# Shaping a nanobody against a VgrG/Pvc8 family protein

A histidine sits on a strand of the target, just ahead of a proline-bearing loop, with threonines, a phenylalanine and charged side chains on neighboring strands. This site belongs to a contractile injection system protein of the VgrG/Pvc8 family from Delftia acidovorans, possibly a single domain of it. The binder is a 113-residue nanobody. All structures and binding effects here are model predictions, so experiments could show something different.

Target sequence: MTRRVTIHTPLGEQLHFRELRGQENISQLFSLDVEMLSESESIDPKALLGKNPTIEIETQGGGRRFIDGIVTRFGMQGQDHRHYAYKARLSPW

Starting nanobody: QVQLQESGGGLVQAGGSLRLSCAASGNDDDLYYMGWYRQAPGKEREFVAAINRRGNTNYADSVKGRFTISRDNAKNTVYLQMNSLKPEDTAVYYCASYGSRYWGQGTQVTVSS

Here is the predicted structure of the unmutated complex.
Amino acid sequence: MTRRVTIHTPLGEQLHFRELRGQENISQLFSLDVEMLSESESIDPKALLGKNPTIEIETQGGGRRFIDGIVTRFGMQGQDHRHYAYKARLSPW
Amino acid sequence: QVQLQESGGGLVQAGGSLRLSCAASGNDDDLYYMGWYRQAPGKEREFVAAINRRGNTNYADSVKGRFTISRDNAKNTVYLQMNSLKPEDTAVYYCASYGSRYWGQGTQVTVSS
């Protein structure tokens, strides 16, 4: 199953979706971790903390699902050559 | 296919107000997350405000408290109410959707002192 995932944030194209993980030890998903890539090493956490990004997931058959959340944590995780990895934690409310 | 048409730009004195509209057509999923960006001469295009279909909003810090984004889902139209305008708000304002994949042609806003 091939699916395209996009994250919509106030930073637009400065952040690109890489990976989405839910909490594995909890039967309900109300907290998500999103890994994103950027060419910028200097993204200010205030640009995303408290904001309401939307994760858009393309599904088979051309439909899309949307996950809206509030960023409760944001920070740089590391570097991969020309890209910097950033992680955000989203809560549904 | 998404089409975006901005309107409502113009010349206004500092302290004044303008309301921008973005009439959109396209698949409802392509219009789920819509917003406004702006670009002043010699500057990079910057985020202004966005709203999803559920009504959740995001604002750039520079406009928070002065600008209000809203949408009418029945008309597929997004509005930007701009109050307490400053000369620094002078720019071409662009409507955007689908992670900035689709853009309108822009509408000029000029704030004079």
């Amino acid at each position: 199953m091939t699916r395209r995932v996009t994250i919509h944030t106030p930073l637009g194209e400065q952040l690109h979706f890489r990976e989405l993980r839910g909490q594995e030890n909890i039967s309900q998903l109300f907290s998500l971790d999103v890994e994103m890539l950027s060419e910028s090493e200097s993204i200010d956490p205030k640009a995303l903390l408290g904001k309401n990004p939307t994760i858009e997931i393309e599904t088979q058959g051309g439909g899309r699902r949307f996950i809206d959340g509030i960023v409760t944590r944001f920070g740089m995780q590391g570097q991969d050559h020309r890209h910097y990895a950033y992680k955000a934690r989203l809560s549904p409310w | 296919q998404v089409q975006l048409q901005e309107s409502g730009g113009g010349l206004v004195q500092a302290g004044g107000s303008l309301r921008l509209s973005c009439a959109a057509s396209g698949n409802d999923d392509d219009l789920y997350y819509m917003g406004w960006y702006r670009q002043a001469p010699g500057k990079e295009r910057e985020f202004v405000a966005a709203i999803n279909r559920r009504g959740n909003t995001n604002y750039a810090d520079s406009v928070k408290g002065r600008f209000t984004i809203s949408r009418d889902n029945a008309k597929n139209t997004v509005y930007l109410q701009m109050n307490s305008l400053k000369p620094e708000d002078t720019a071409v304002y662009y409507c955007a959707s689908y992670g900035s994949r689709y853009w309108g042609q822009g509408t000029q806003v000029t704030v004079s002192s």

Numbering runs sequentially along each chain, with no antibody scheme. Each step alters the baseline, the best design so far, and is compared with it.

## 1. What does Asn58Asp do in CDR2?

Asn58Asp is predicted to improve binding and becomes the baseline. The binder's asparagine rests against target Pro10 and Asn52, hydrogen bonding to the latter's backbone. Aspartate keeps that bond, adds another to Asn52, and trades Pro10 for target Lys51, whose positive charge plausibly suits it.

Elsewhere, binder Tyr37 engages target Pro10 and binder Tyr33 reaches target Thr9, while binder Asn52 loses its hydrogen bond to target Asp68.

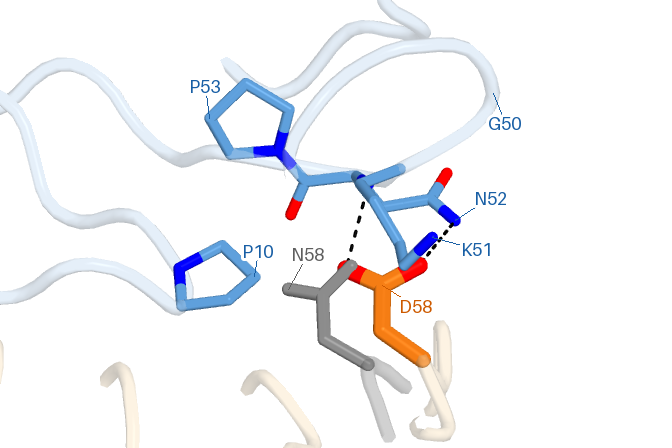
Asn58Asp beside target Pro10, Lys51 and Asn52, with the old side chain gray, the new one orange and target residues blue. Each close-up shows one of several predicted models, with close polar atoms joined by dashes; the discussion ignores those that don't recur across predictions.

## 2. How does Asp58Glu compare?

The change is expected to reduce affinity sharply, so aspartate stays. No reliable binding arrangement emerges. Glutamate has the same charge but an extra methylene, which may carry it beyond the spot where aspartate bonds to target Asn52.

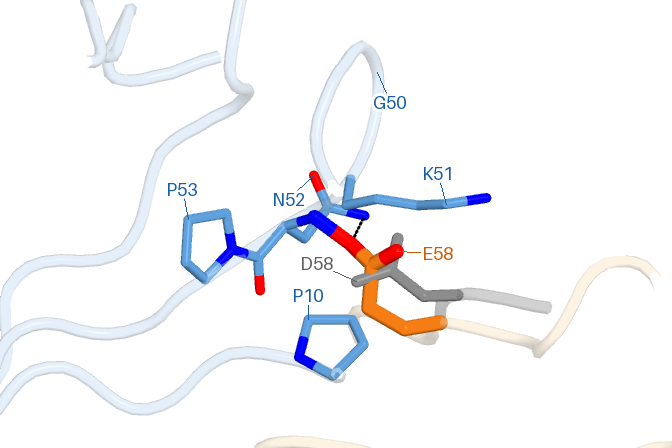
Asp58Glu with target Pro10, Lys51 and Asn52.

## 3. What happens with Asp58Gly and Gly99Asp?

Together they are predicted to impair binding severely and are dropped. The complex cannot be modelled with confidence. Glycine removes the side chain that meets target Lys51 and Asn52, while the new CDR3 aspartate puts negative charge near target Glu13. Either could be responsible.

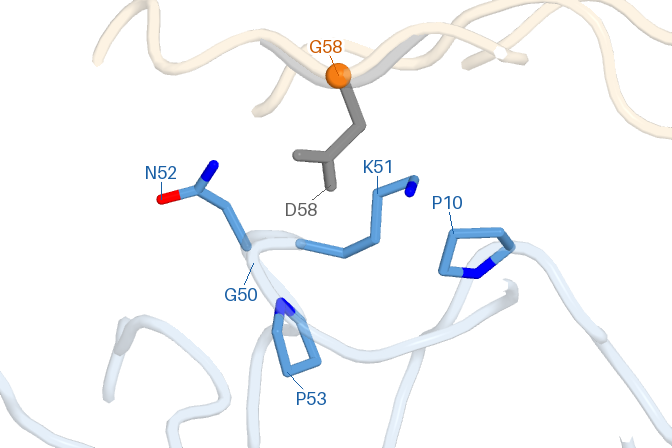
Asp58Gly laid onto the earlier design's pose, near target Lys51 and Asn52.

## 4. What about Tyr33Met in CDR1?

Methionine is predicted to diminish binding, and the baseline stands. The tyrosine lies against target His8 and Thr9, whereas methionine only grazes target Asn52 and Thr54. Binder Tyr37 also stops packing against target Pro10. A flexible chain seems a poor substitute for a flat ring here.

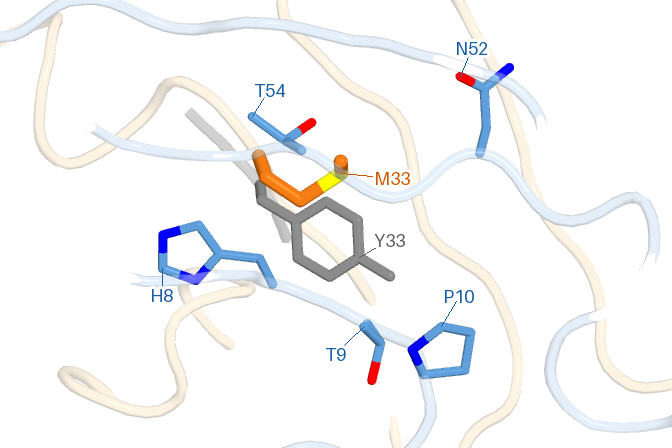
Tyr33Met among target His8, Thr9, Asn52 and Thr54.

## 5. How does Tyr32Val fare?

This CDR1 change is expected to reduce affinity and is not kept. Tyrosine spans target Thr54, Phe66 and Asp68 and hydrogen bonds to the aspartate. The short, nonpolar valine reaches only Phe66. Binder Arg53 picks up a salt bridge to target Asp68, but binder Asp30 loses its own to target Arg64.

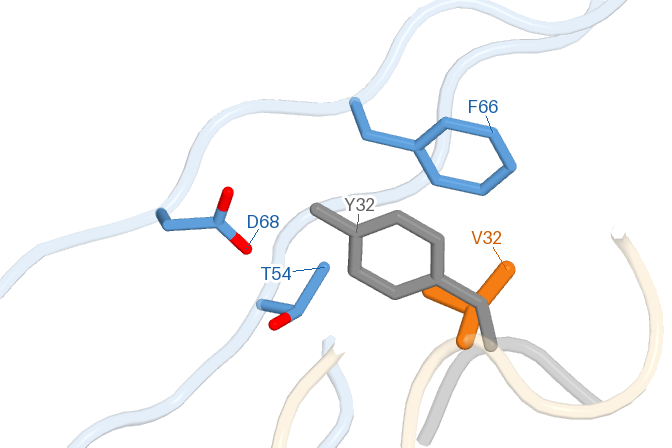
Tyr32Val with target Thr54, Phe66 and Asp68.

## 6. What does Tyr33Leu bring?

Leucine is predicted to impair binding greatly, so tyrosine remains. It still touches target His8 but gives up Thr9. Meanwhile binder Tyr37 lets go of target Pro10, and binder Tyr98 leaves target His8. The branched side chain may unsettle how its neighbors sit on the target.

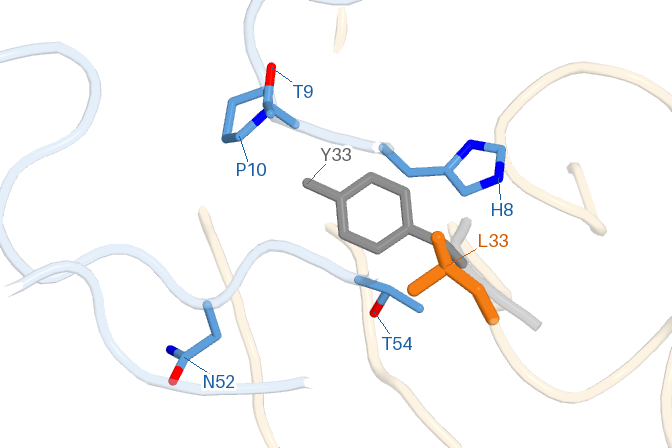
Tyr33Leu near target His8, Thr9 and Pro10.

## 7. What follows from Asn52Ile in the binder's CDR2?

Asn52Ile is predicted to diminish binding and is set aside. The asparagine only brushes target Thr54 and Asp68, while isoleucine presses against Asp68. Covering a carboxylate with hydrocarbon is usually costly, which may explain the result. Binder Lys64 and Arg101 also come close to like charges, target Lys51 and Arg4 respectively.

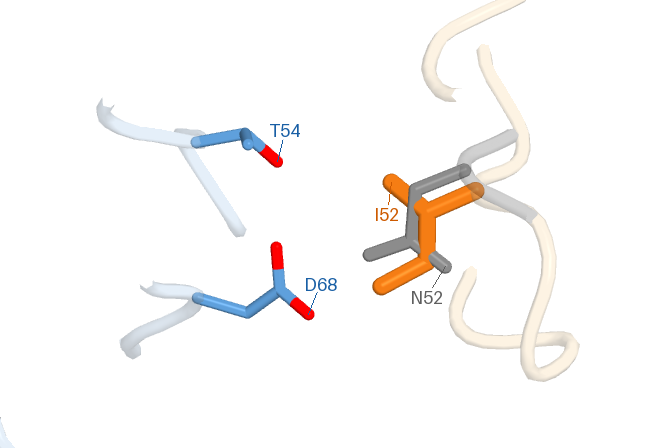
Binder Asn52Ile beside target Thr54 and Asp68.

## 8. What is the effect of Tyr98Asp in CDR3?

Affinity is expected to be greatly reduced, and the baseline holds. Tyrosine leans on target His8 and Glu56, hydrogen bonding to the glutamate. The variant has no dependable pose, but a short acid would probably lose that packing and repel Glu56.

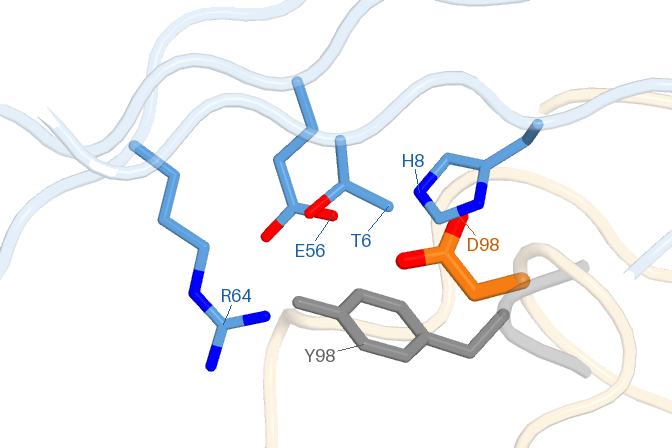
Tyr98Asp laid onto the earlier design's pose, near target His8, Glu56 and Arg64.

## 9. Where does Asp58Val lead?

Valine is predicted to diminish binding drastically and is discarded. Its placement on the target is uncertain. Though close to aspartate in size, it has no polar group to offer target Asn52, suggesting that this position needs hydrogen bonding as well as the right length.

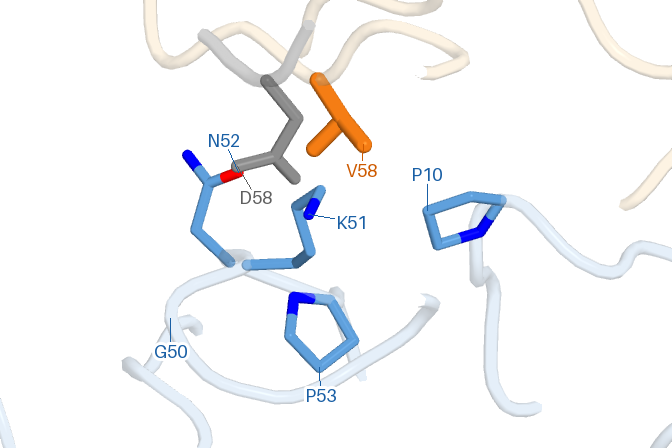
Asp58Val with target Pro10, Lys51 and Asn52.

## 10. How do Asp58Gly and Arg101Ser fare together?

The pair is predicted to impair binding heavily and is not adopted. No trustworthy pose results. In the baseline, CDR3's Arg101 only skims target Glu13, while Asp58 is bonded to target Asn52. Losing the aspartate is the likelier cause, although glycine is never tested alone.

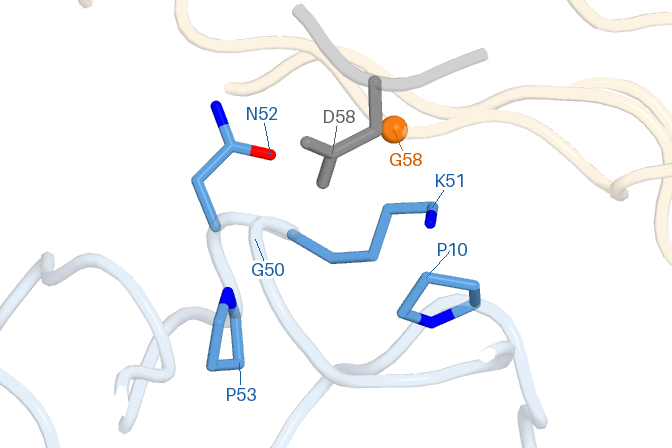
Asp58Gly near target Lys51 and Asn52.

## 11. What does Tyr32Thr do?

Threonine is expected to reduce affinity, leaving the baseline as it is. Like valine, it retains target Phe66 but loses Thr54 and Asp68, even as binder Arg53 forms a salt bridge with Asp68. Its hydroxyl apparently sits too near the backbone to stand in for tyrosine's.

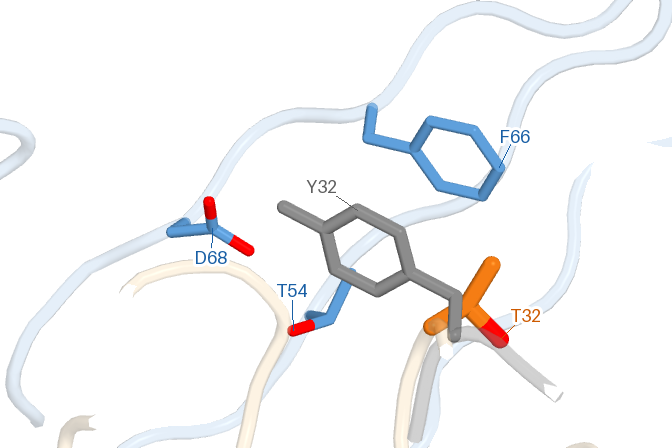
Tyr32Thr with target Thr54, Phe66 and Asp68.

## 12. What about Tyr59Ser in CDR2?

Predicted binding is essentially unchanged, so tyrosine stays. Both side chains have only a glancing contact with target Lys51. The ring appears to contribute little at this edge of the interface.

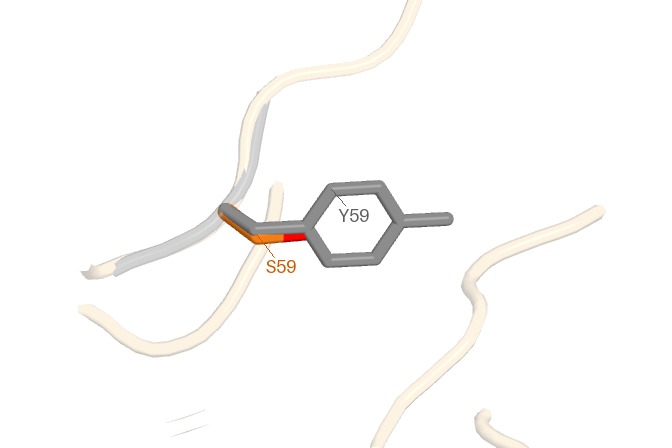
Tyr59Ser, with no target residue close enough to be drawn.

## 13. How does Gly99Ser play out?

Gly99Ser is predicted to boost binding and joins the baseline. Glycine sits loosely by target His8, Gly12 and Glu13. Serine nestles against His8, bonds to it through its own backbone, and also hydrogen bonds to the backbone of target Ile7. Binder Tyr98 gains a bond to target Arg4. A small polar side chain seems able to fill the gap and satisfy the strand's exposed backbone.

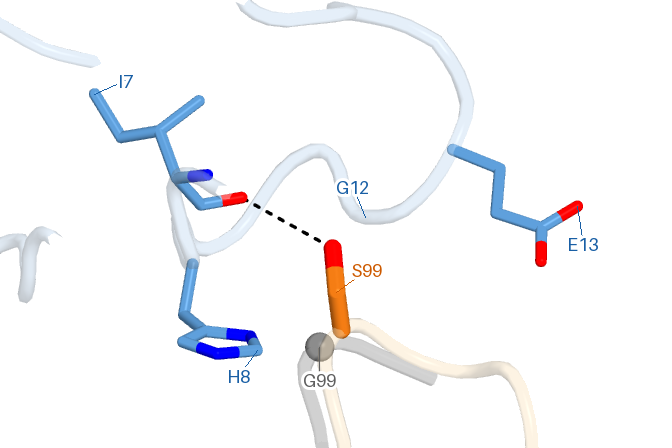
Gly99Ser beside target Ile7, His8, Gly12 and Glu13.

## 14. What comes of Arg53Lys and Ser99Asn?

The pair is expected to leave affinity about level and is not carried forward. In CDR2, the arginine's faint contact with target Phe66 disappears. Asparagine keeps the backbone bond to target His8 and exchanges the Ile7 bond for packing on target Thr6 and Gly12. Binder Tyr98 loses its bond to target Arg4. Gains and losses may roughly cancel.

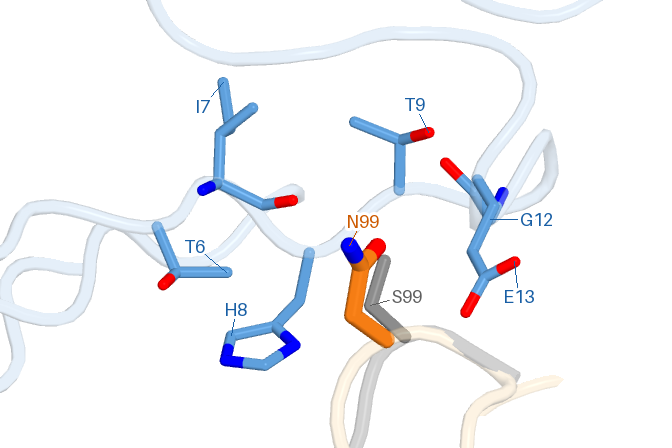
Ser99Asn among target Thr6, Ile7, His8 and Gly12.

## 15. What do Tyr98Arg and Ser100Gly do in CDR3?

This combination is expected to enhance affinity and becomes the baseline. Arginine gives up tyrosine's bond to target Arg4 but still lies on target His8, adding a backbone bond to it and a salt bridge to target Glu56, despite the like charge of target Arg64 nearby. Binder Ser99 swaps its earlier bonds for a side-chain bond to His8.

Glycine drops serine's light contact with target Gly12 and Glu13. The salt bridge is a plausible source of the gain, but glycine may also help the loop settle, and neither change is tested alone.

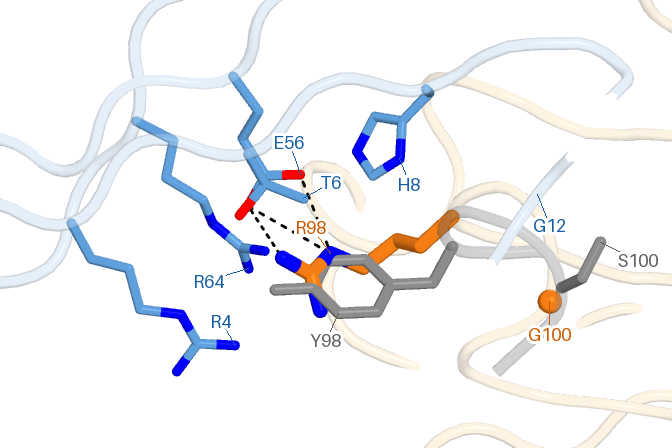
Tyr98Arg and Ser100Gly with target Arg4, His8, Glu56 and Arg64.

## 16. How do Asn56Tyr and Arg98Asn compare?

They are predicted to diminish binding steeply and are both dropped. Asparagine at 98 keeps the contacts with target His8 but loses the salt bridge to target Glu56. The CDR2 tyrosine stays on target Asn52 and reaches target Trp93, yet neighboring binder Thr57 loses its backbone bond to Asn52. Either loss could matter.

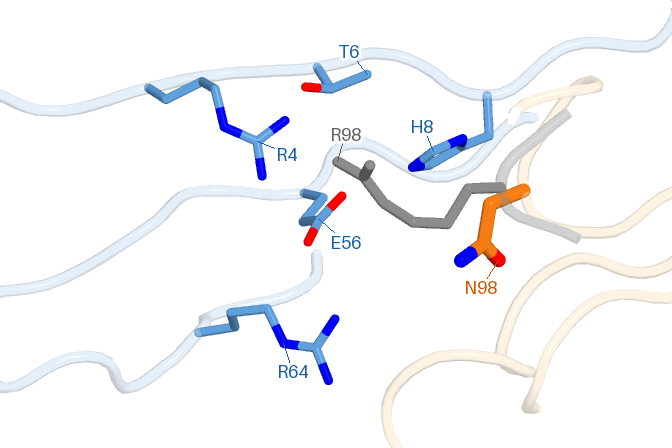
Arg98Asn near target His8, Glu56 and Arg64.

## 17. What happens with Tyr33Trp?

Tryptophan is predicted to impair binding substantially, so tyrosine is retained. The variant finds no convincing position on the target. Its larger ring system may not fit where tyrosine meets target His8 and Thr9. With the methionine and leucine results, this suggests a need for tyrosine's particular shape.

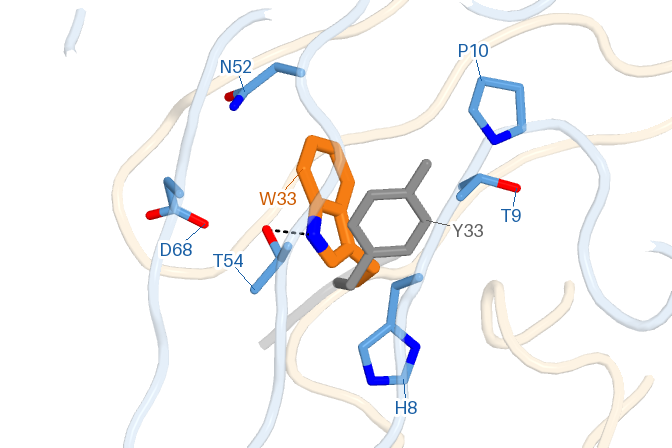
Tyr33Trp among target His8, Thr9, Pro10 and Thr54.

## 18. What is the effect of Tyr32His?

Expected affinity stays about the same, and the baseline keeps tyrosine. Histidine preserves the packing on target Thr54 and Phe66 and the hydrogen bond to Asp68. A ring with a hydrogen-bond donor appears to supply the reach that valine and threonine lack.

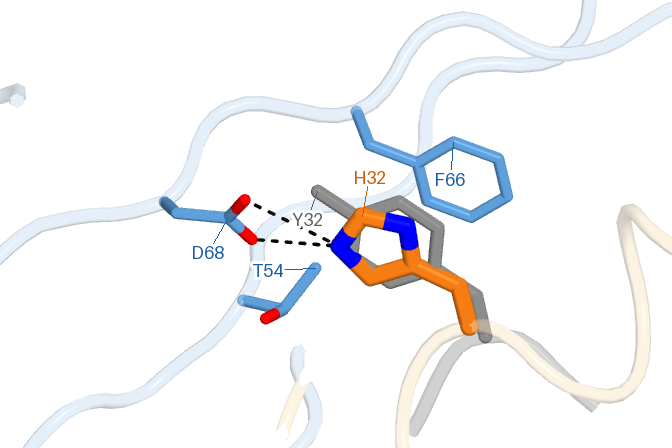
Tyr32His with target Thr54, Phe66 and Asp68.

## 19. What do Arg54Lys and Tyr59Phe do in CDR2?

Together they are predicted to make little difference to binding and are not kept. Lysine maintains arginine's salt bridge to target Asp68, and phenylalanine, like tyrosine, hardly meets target Lys51. Binder Asn52 gains a bond to target Asp68, while binder Thr57 loses its backbone bond to target Asn52.

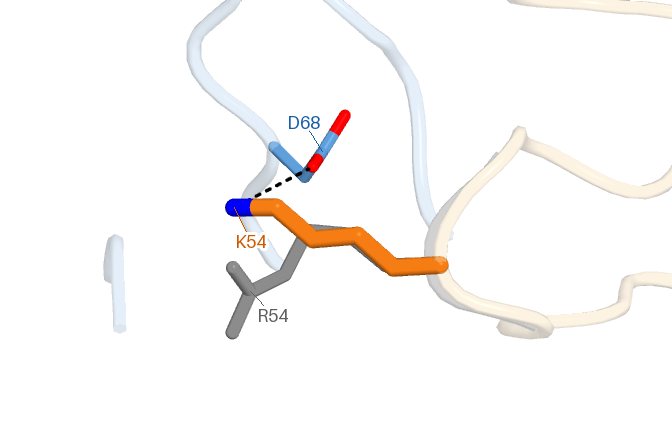
Arg54Lys beside target Asp68.

## Which design comes out best, and what does the target want?

The best design is the baseline from step 15, carrying Asn58Asp, Tyr98Arg, Gly99Ser and Ser100Gly. It is predicted to bind far better than the starting nanobody, with a confidently modelled interface.

Final nanobody: QVQLQESGGGLVQAGGSLRLSCAASGNDDDLYYMGWYRQAPGKEREFVAAINRRGNTDYADSVKGRFTISRDNAKNTVYLQMNSLKPEDTAVYYCASRSGRYWGQGTQVTVSS

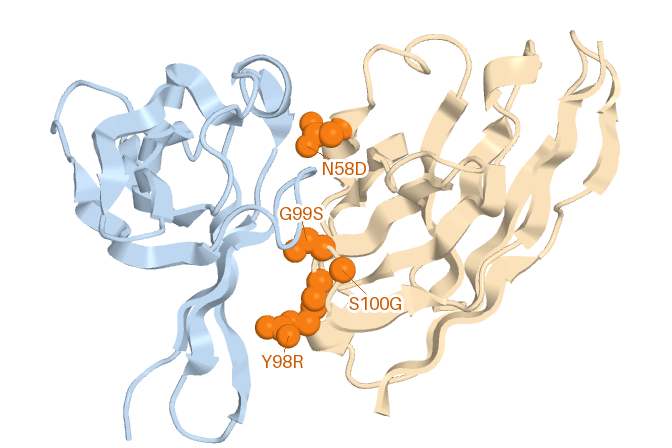
The whole final complex, with the target pale blue, the binder pale orange and side chains that differ from the start as orange spheres.

The predictions favor a binder that surrounds target His8, using tyrosine at 33, a small polar residue such as serine at 99, and a long side chain at 98 that also reaches target Glu56. Arginine there, paired with glycine at 100, does best. Facing target Lys51 and Asn52, they favor a short hydrogen-bonding residue at 58, preferably aspartate. Across target Thr54, Phe66 and Asp68, position 32 calls for a polar ring, either tyrosine or histidine.

Around these anchors, the best model keeps binder Asp29 and Asp30 against target Arg64, a positive residue at binder 54 against target Asp68, and framework Tyr37 and Phe47 on target Pro10. Binder position 59 appears tolerant. The predictions argue against longer or nonpolar residues at 58, aliphatic or oversized ones at 33, short branched ones at 32, isoleucine at 52, and a short acid at 98.